A nanobody against a bacterial PIN domain-containing protein

The target was a bacterial PIN domain-containing protein with the sequence: MRILLDTHAFLWALMEPGQLSSRALGLLEDDSTEIMVSAASAWEIATKSRLGKLPGAKRVVADYPAALHGLGAMQLSITTEHALKAGMWPADHRDPFDRMLAAQSDWEKLPLVSCDPAMEQFDIEVIW

The starting design was a nanobody (VHH) with the sequence: EVQLVESGGGLVQPGGSLRLSCAASGFGFLFSFMSWVRQAPGKGLEWVATITGVIGETYYVDSVKGRFTISRDNAKKSLYLQMNSLRAEDTAVYYCARTARNLQYGRDPNYFDHRGQGTLVTVSS

A model of the two together, with the target as the first chain:
């Protein structure tokens, strides 16, 4: 099964796995699960760390490839198709990081692991 | 079934070194915080060290800082404790433990899930 982590699920898997649901943790512990992390999450983490809004995330920014490797996660690049879909999606949600994650989830057919109820505005499969 | 199997204990002179190992199975090792605890003869459990999951941050009781090093190998599902500059007061049965997935409880032996027989470390002149 291939899944896409939202940014908070990714950070919790790295640093605070007790915040994950039992379902999300079960997926991440399953060796057959292919874990994808978006470049949008790298952008969000770097931005919020610079702004002082994610004080624990500096270590993740400082060695992002090591964070991905330690989780066994693969990075999902952002394509033009992802970007056009995120920008044009008729959902009312304004957060560009969440819109990108939803667009990539839909375009790539990757269930999104997220506890954010705002993701319900997008017509995607959300796991939590 | 959760299994934790400790090894590497023995008799050593003060100032010596030992490396303890713990083989883990039956649970999601990568995301589990793992700890070493010890029990001296006639005493209660004492927390020694904790290592977090993916990131691998380490924490130690003050009496072992600079002498002991906790580490993990997630591919081998193994936990280690390198013990240097051993002292008589380090004599104890050492257990590896699966601990709570947050640091609030990672230093309280009442929340440790230890299941092995432990490994005896004796430091004696």
């Amino acid at each position: 099964m291939r899944i896409l982590l939202d940014t908070h699920a990714f950070l919790w898997a790295l640093m605070e796995p007790g915040q994950l649901s039992s379902r999300a943790l079960g997926l991440l512990e399953d060796d057959s699960t292919e874990i994808m992390v978006s470049a949008a999450s790298a952008w969000e983490i770097a931005t919020k760390s610079r702004l002082g809004k994610l004080p624990g995330a500096k270590r993740v920014v400082a060695d992002y490839p090591a964070a991905l490797h330690g989780l066994g996660a693969m990075q999902l690049s952002i394509t033009t198709e992802h970007a056009l879909k995120a920008g044009m999606w008729p959902a009312d949600h304004r957060d560009p990081f969440d819109r990108m994650l939803a667009a990539q989830s839909d375009w790539e057919k990757l269930p999104l692991v997220s506890c954010d109820p705002a993701m319900e505005q997008f017509d995607i499969e959300v796991i939590w | 079934e959760v299994q934790l199997v400790e090894s590497g204990g023995g008799l050593v002179q003060p100032g010596g070194s030992l490396r303890l190992s713990c083989a883990a199975s039956g649970f999601g090792f990568l995301f589990s915080f793992m700890s070493w605890v010890r029990q001296a003869p006639g005493k209660g459990l004492e927390w020694v060290a904790t290592i977090t999951g993916v990131i691998g941050e380490t924490y130690y009781v003050d009496s072992v800082k600079g002498r002991f090093t906790i580490s993990r190998d997630n591919a081998k599902k193994s936990l280690y404790l390198q013990m240097n500059s051993l002292r008589a007061e380090d004599t104890a049965v050492y257990y590896c433990a699966r601990t709570a997935r947050n640091l609030q409880y990672g230093r309280d032996p009442n929340y440790f899930d230890h299941r092995g027989q432990g490994t005896l470390v004796t430091v004696s002149s």

Nothing was measured experimentally; all structures and effects on binding were computational predictions. Residues are numbered sequentially along each chain, not by an antibody convention.

The starting design sat against a mostly helical surface and used all three of its binding loops, or CDRs. In CDR1, F31 lay among target residues A13, P17, L25, L28, E29 and L71, while F33 rested on target P17. In CDR2, V54 met target L14, G70 and L71, I55 leaned on target L14, and E57 lay against target R59, forming a salt bridge with it. In CDR3, R101 ran across target P17 and G18 and made a salt bridge with target E29. Each variant was built on, and compared with, the best design up to that point, called the baseline.

1. Introducing F31A in CDR1 brought a large decline in predicted binding. The phenyl ring had reached target A13, P17, L25, L28, E29 and L71, and with alanine in its place the binder could not be reliably positioned. A methyl group probably left most of this largely nonpolar pocket empty.

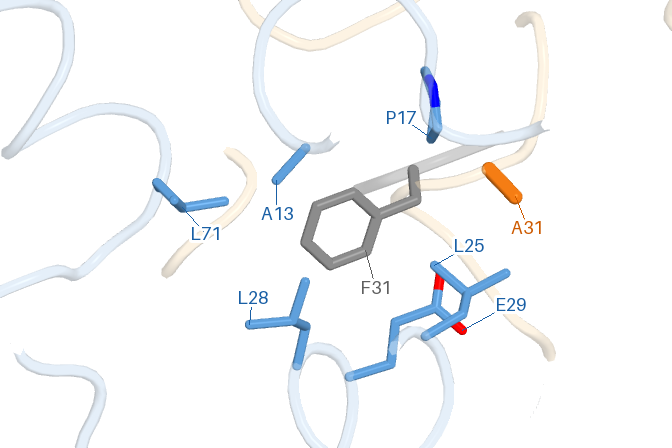
Close-up of F31A, with the old side chain in gray, the new one in orange, and target A13, P17, L25, L28, E29 and L71 in blue. Here and below, any dashes link polar atoms that lie close in one sampled model; the text follows the consensus of the predictions, so the two can differ.

2. In the CDR2 mutant V54Y, predicted target binding was greatly diminished. Valine had fitted against target L14, G70 and L71, whereas the tyrosine variant had no dependable placement. A glycine in a helix lets a partner approach closely, so the space beside target G70 may have been too shallow for a long aromatic side chain.

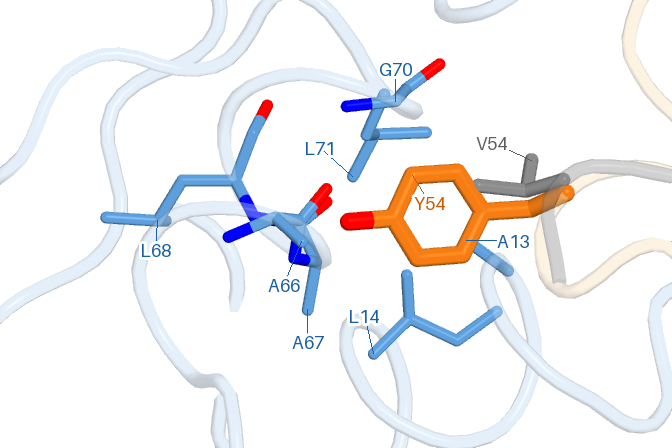
V54Y, with the variant laid onto the baseline's pose, beside target A13, L14, A66, A67, L68, G70 and L71.

3. The I55V variant, also changed in CDR2, underperformed the baseline in computed binding. Isoleucine had touched target L14, and the shortened variant's position on the target was uncertain. Valine keeps the branching and nonpolar character but is one carbon smaller, which suggested that the reach of isoleucine was useful.

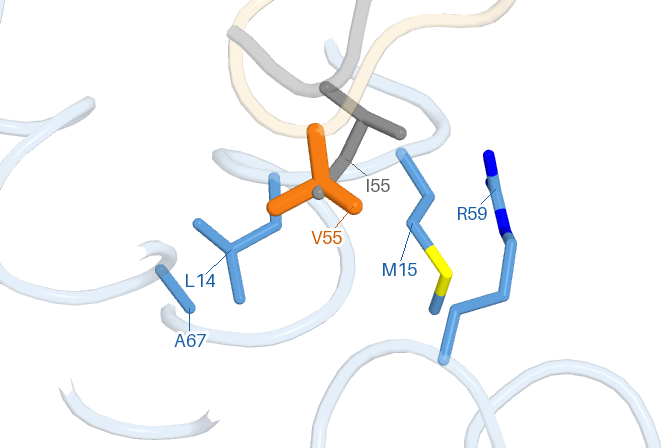
I55V, shown with target L14, M15, R59 and A67.

4. Relative to the baseline, F31H was predicted to make the nanobody a much poorer binder. No trustworthy arrangement replaced the one in which phenylalanine lay among target L25, L28 and L71. Histidine is aromatic but smaller and more polar, so a flat ring alone was apparently not enough for this leucine-lined site.

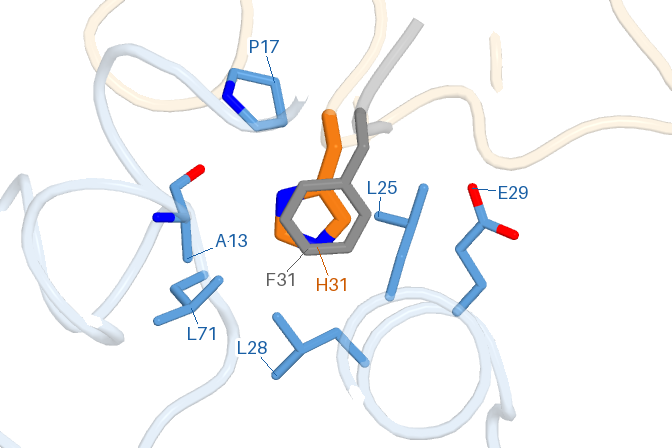
F31H among target A13, P17, L25, L28, E29 and L71.

5. Together, V54I and I55V appeared in the predictions to leave affinity lower. The original residues had shared target L14, but the new contacts could not be assigned with confidence. In effect the pair moved a carbon from position 55 to position 54. Since I55V had lost ground alone, the extra bulk next door evidently did not compensate, although its own effect was not isolated.

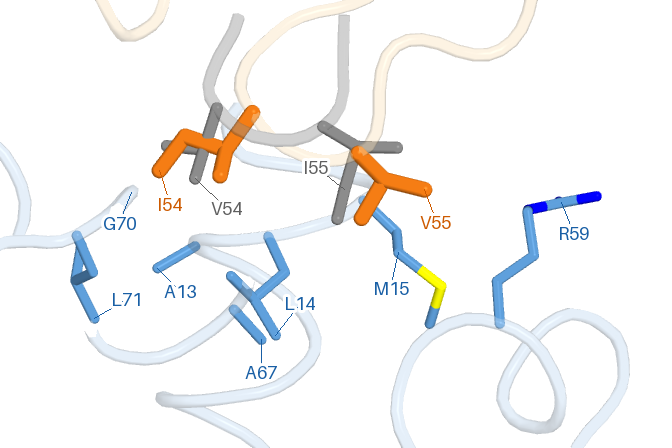
V54I and I55V, with target A13, L14, M15, R59, A67, G70 and L71.

6. Following F33Y in CDR1 and V54N in CDR2, modelled affinity decreased sharply from the baseline. F33 had covered target P17 and V54 had met target L14, G70 and L71, but the variant found no well-defined fit. Both changes brought polar groups to nonpolar contacts, where shedding water may have been costly. The loss could not be divided between them.

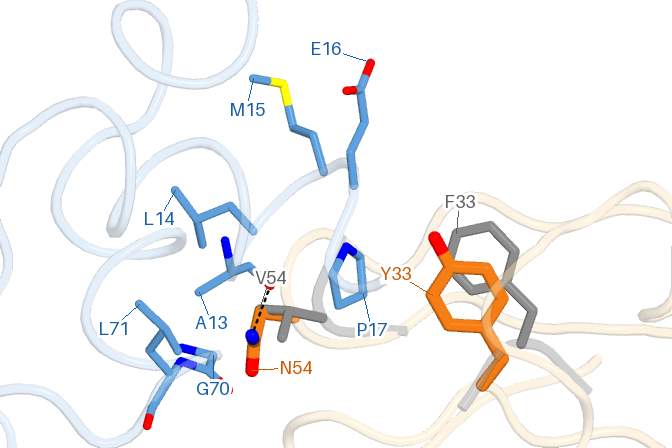
F33Y and V54N, with target A13, L14, M15, E16, P17, G70 and L71.

7. Introducing F33P and I55W gave a decline in predicted binding. The model left it unclear what replaced the contacts of F33 with target P17 and of I55 with target L14. Proline removes the aromatic ring and constrains the backbone, while tryptophan needs much more room than isoleucine. Either could have been responsible.

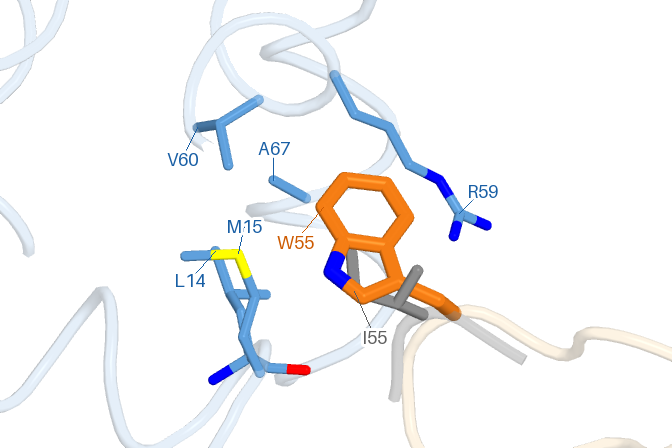
The I55W change, beside target L14, M15, R59, V60 and A67.

8. In the CDR2 mutant G56Q, predicted target binding was greatly enhanced, and this variant became the baseline. Neither glycine nor glutamine kept up a contact with the target, so direct interactions did not explain the gain. The neighboring binder residue I55, however, now reached target M15. Replacing a flexible glycine may have steadied the loop in a shape that presented I55 better.

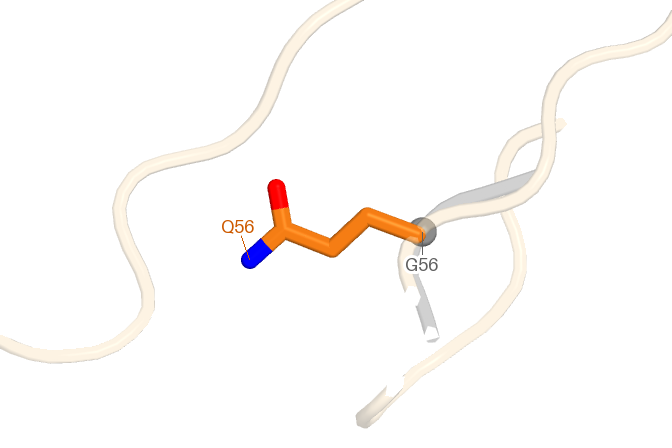
Close-up of G56Q, with no target residue near enough to be drawn.

9. The variant combining E57Y in CDR2 with R101Y in CDR3 fell short of the baseline in computed binding. Y57 lay against target M15 and R59 and hydrogen-bonded to the backbone of the target's own G56. Y101 kept the contacts with target P17 and G18 and added L25, while binder I55 gained target A67. The salt bridges to target R59 and E29 were both lost, however, and the broader contact may not have repaid the loss of one or both.

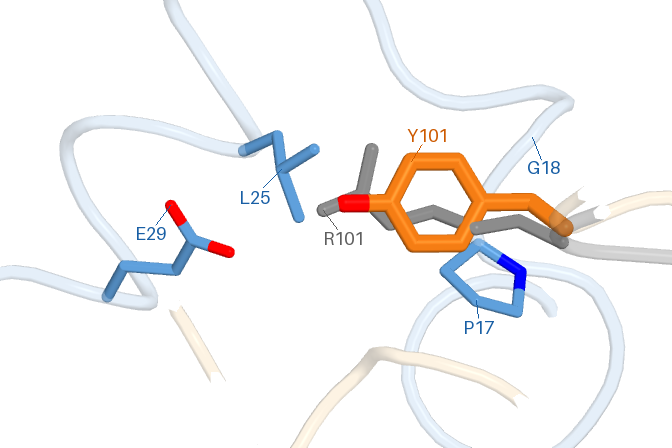
The R101Y change, with target P17, G18, L25 and E29.

10. Relative to the baseline, V54T with I55V made the nanobody a far poorer predicted binder. V54 had met target L14, G70 and L71, and I55 had touched target L14 and M15, with a backbone hydrogen bond to target R59. The variant could not be placed with any assurance. Threonine resembles valine in shape but carries a hydroxyl, which plausibly added to the cost of shortening I55. That remained an inference, as I55V had been tried alone only on an earlier baseline.

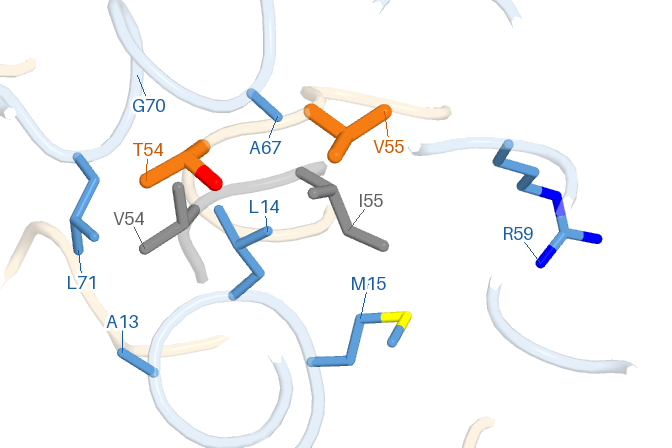
V54T and I55V, with target A13, L14, M15, R59, A67, G70 and L71.

11. The CDR3 changes R101G and P109I, as modelled, left affinity higher, and both were carried forward. Arginine's side-chain contacts, including the salt bridge to target E29, gave way to a hydrogen bond between the backbones of G101 and target G18. Glycine may have let the loop draw closer. Position 109 had no lasting target contact before or after, but removing a proline could also have reshaped the loop, so neither change could take sole credit.

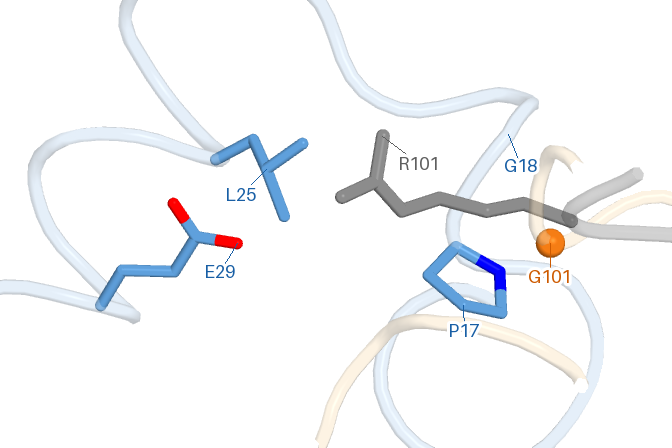
The R101G change, with target P17, G18, L25 and E29.

12. After L30K and F31I in CDR1, predicted affinity fell far below that of the baseline. L30 had only grazed target G70, whereas K30 lay against target L71 and hydrogen-bonded to its backbone. I31 retained target L25 and L28 but no longer reached A13, P17, E29 or L71, and binder I55 lost target M15. The poorer filling of the pocket probably outweighed anything the lysine added.

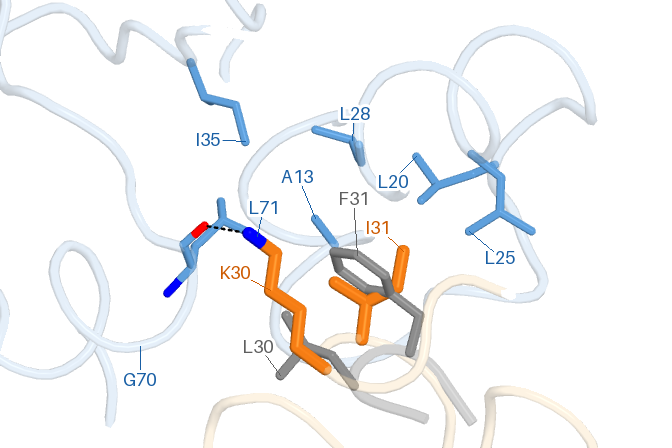
L30K and F31I, with target A13, L20, L25, L28, I35, G70 and L71.

13. Introducing F31I alone produced a large decline in predicted binding. The ring's broad contact, stretching from target P17 to L71, had no reliably modelled counterpart in the variant. This change was therefore sufficient for a heavy loss without L30K. Nonpolar character alone did not seem to satisfy the pocket.

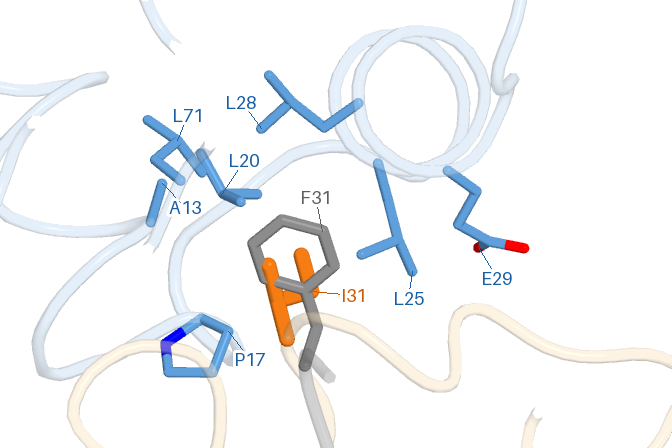
F31I among target A13, P17, L20, L25, L28, E29 and L71.

14. In the CDR3 double mutant N102L and F112I, computed target binding was enhanced, and both changes entered the baseline. Asparagine had merely brushed target E16, G18 and Q19, whereas leucine settled against G18 and Q19. A nonpolar side chain may have covered the exposed glycine and the carbon atoms of the glutamine more effectively. Neither residue at position 112 engaged the target consistently, though an indirect contribution could not be excluded.

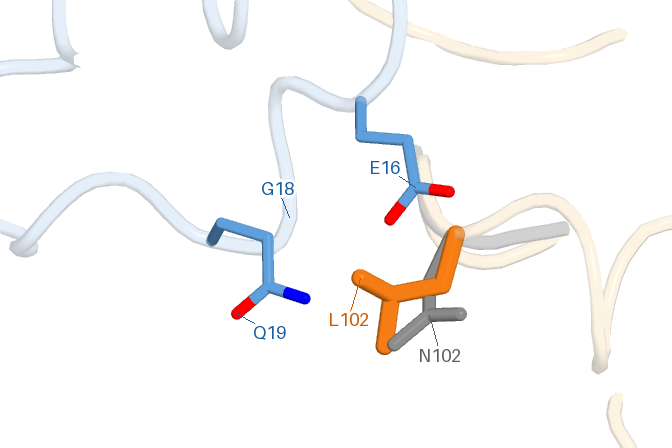
The N102L change, with target E16, G18 and Q19.

15. The variant carrying F31L and I55E underperformed the baseline by a wide margin in predicted binding. F31 had occupied its pocket and I55 had lain on target L14 and M15, but no credible arrangement emerged for their replacements. Leucine lacks the ring's flat surface, and glutamate brought a charge to a nonpolar patch. Either or both could have caused the loss.

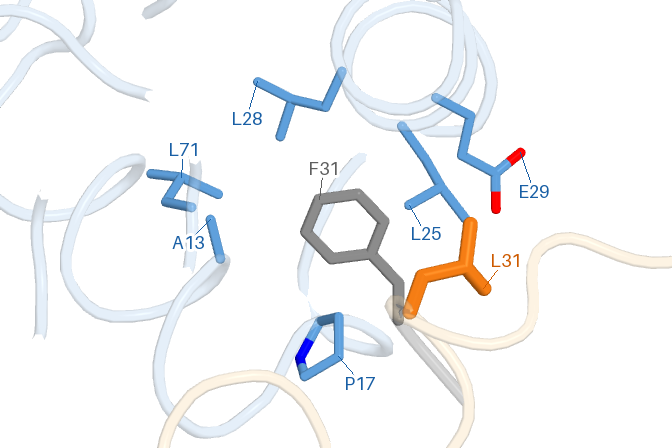
The F31L change, with the variant laid onto the baseline's pose, among target A13, P17, L25, L28, E29 and L71.

The best design overall was variant 14, which carried G56Q, R101G, N102L, P109I and F112I. It was predicted to bind far better than the starting design, and its interface was modelled with confidence. Its sequence was: EVQLVESGGGLVQPGGSLRLSCAASGFGFLFSFMSWVRQAPGKGLEWVATITGVIQETYYVDSVKGRFTISRDNAKKSLYLQMNSLRAEDTAVYYCARTAGLLQYGRDINYIDHRGQGTLVTVSS

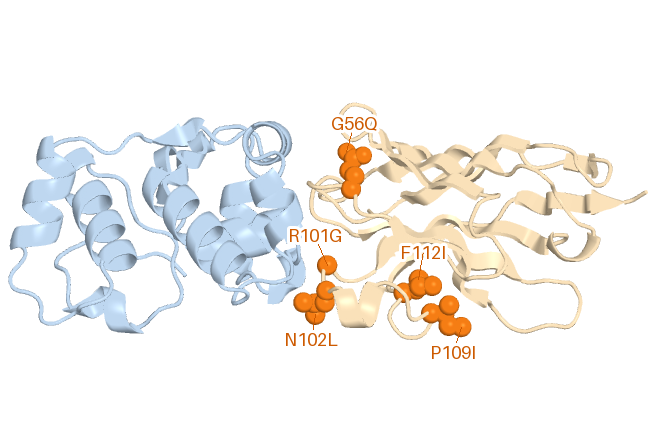
The whole final complex, with the target in pale blue, the binder in pale orange, and the side chains that differ from the start as orange spheres.

Against this target, the predictions favored a closely fitted nonpolar core. Phenylalanine at binder position 31 filled the pocket around target L25, L28 and L71, and phenylalanine at 33 covered target P17. A compact valine at 54 suited the surface at target L14, G70 and L71, while isoleucine at 55 reached target L14 and M15. Beside this core, binder E57 kept its salt bridge to target R59, and glutamine was strongly preferred to glycine at 56, probably through its influence on the loop.

In CDR3, the favored design had G101 bonded to the backbone of target G18, L102 against target G18 and Q19, and L103 against target E16, although the changes in this loop were assessed only in pairs. The predictions argued against smaller or more polar residues at 31, a bulky ring at 54 and a shorter side chain at 55. On the less direct evidence of paired changes, they also disfavored polar groups at 54, charge or great bulk at 55, and exchanging both E57 and R101 for tyrosine.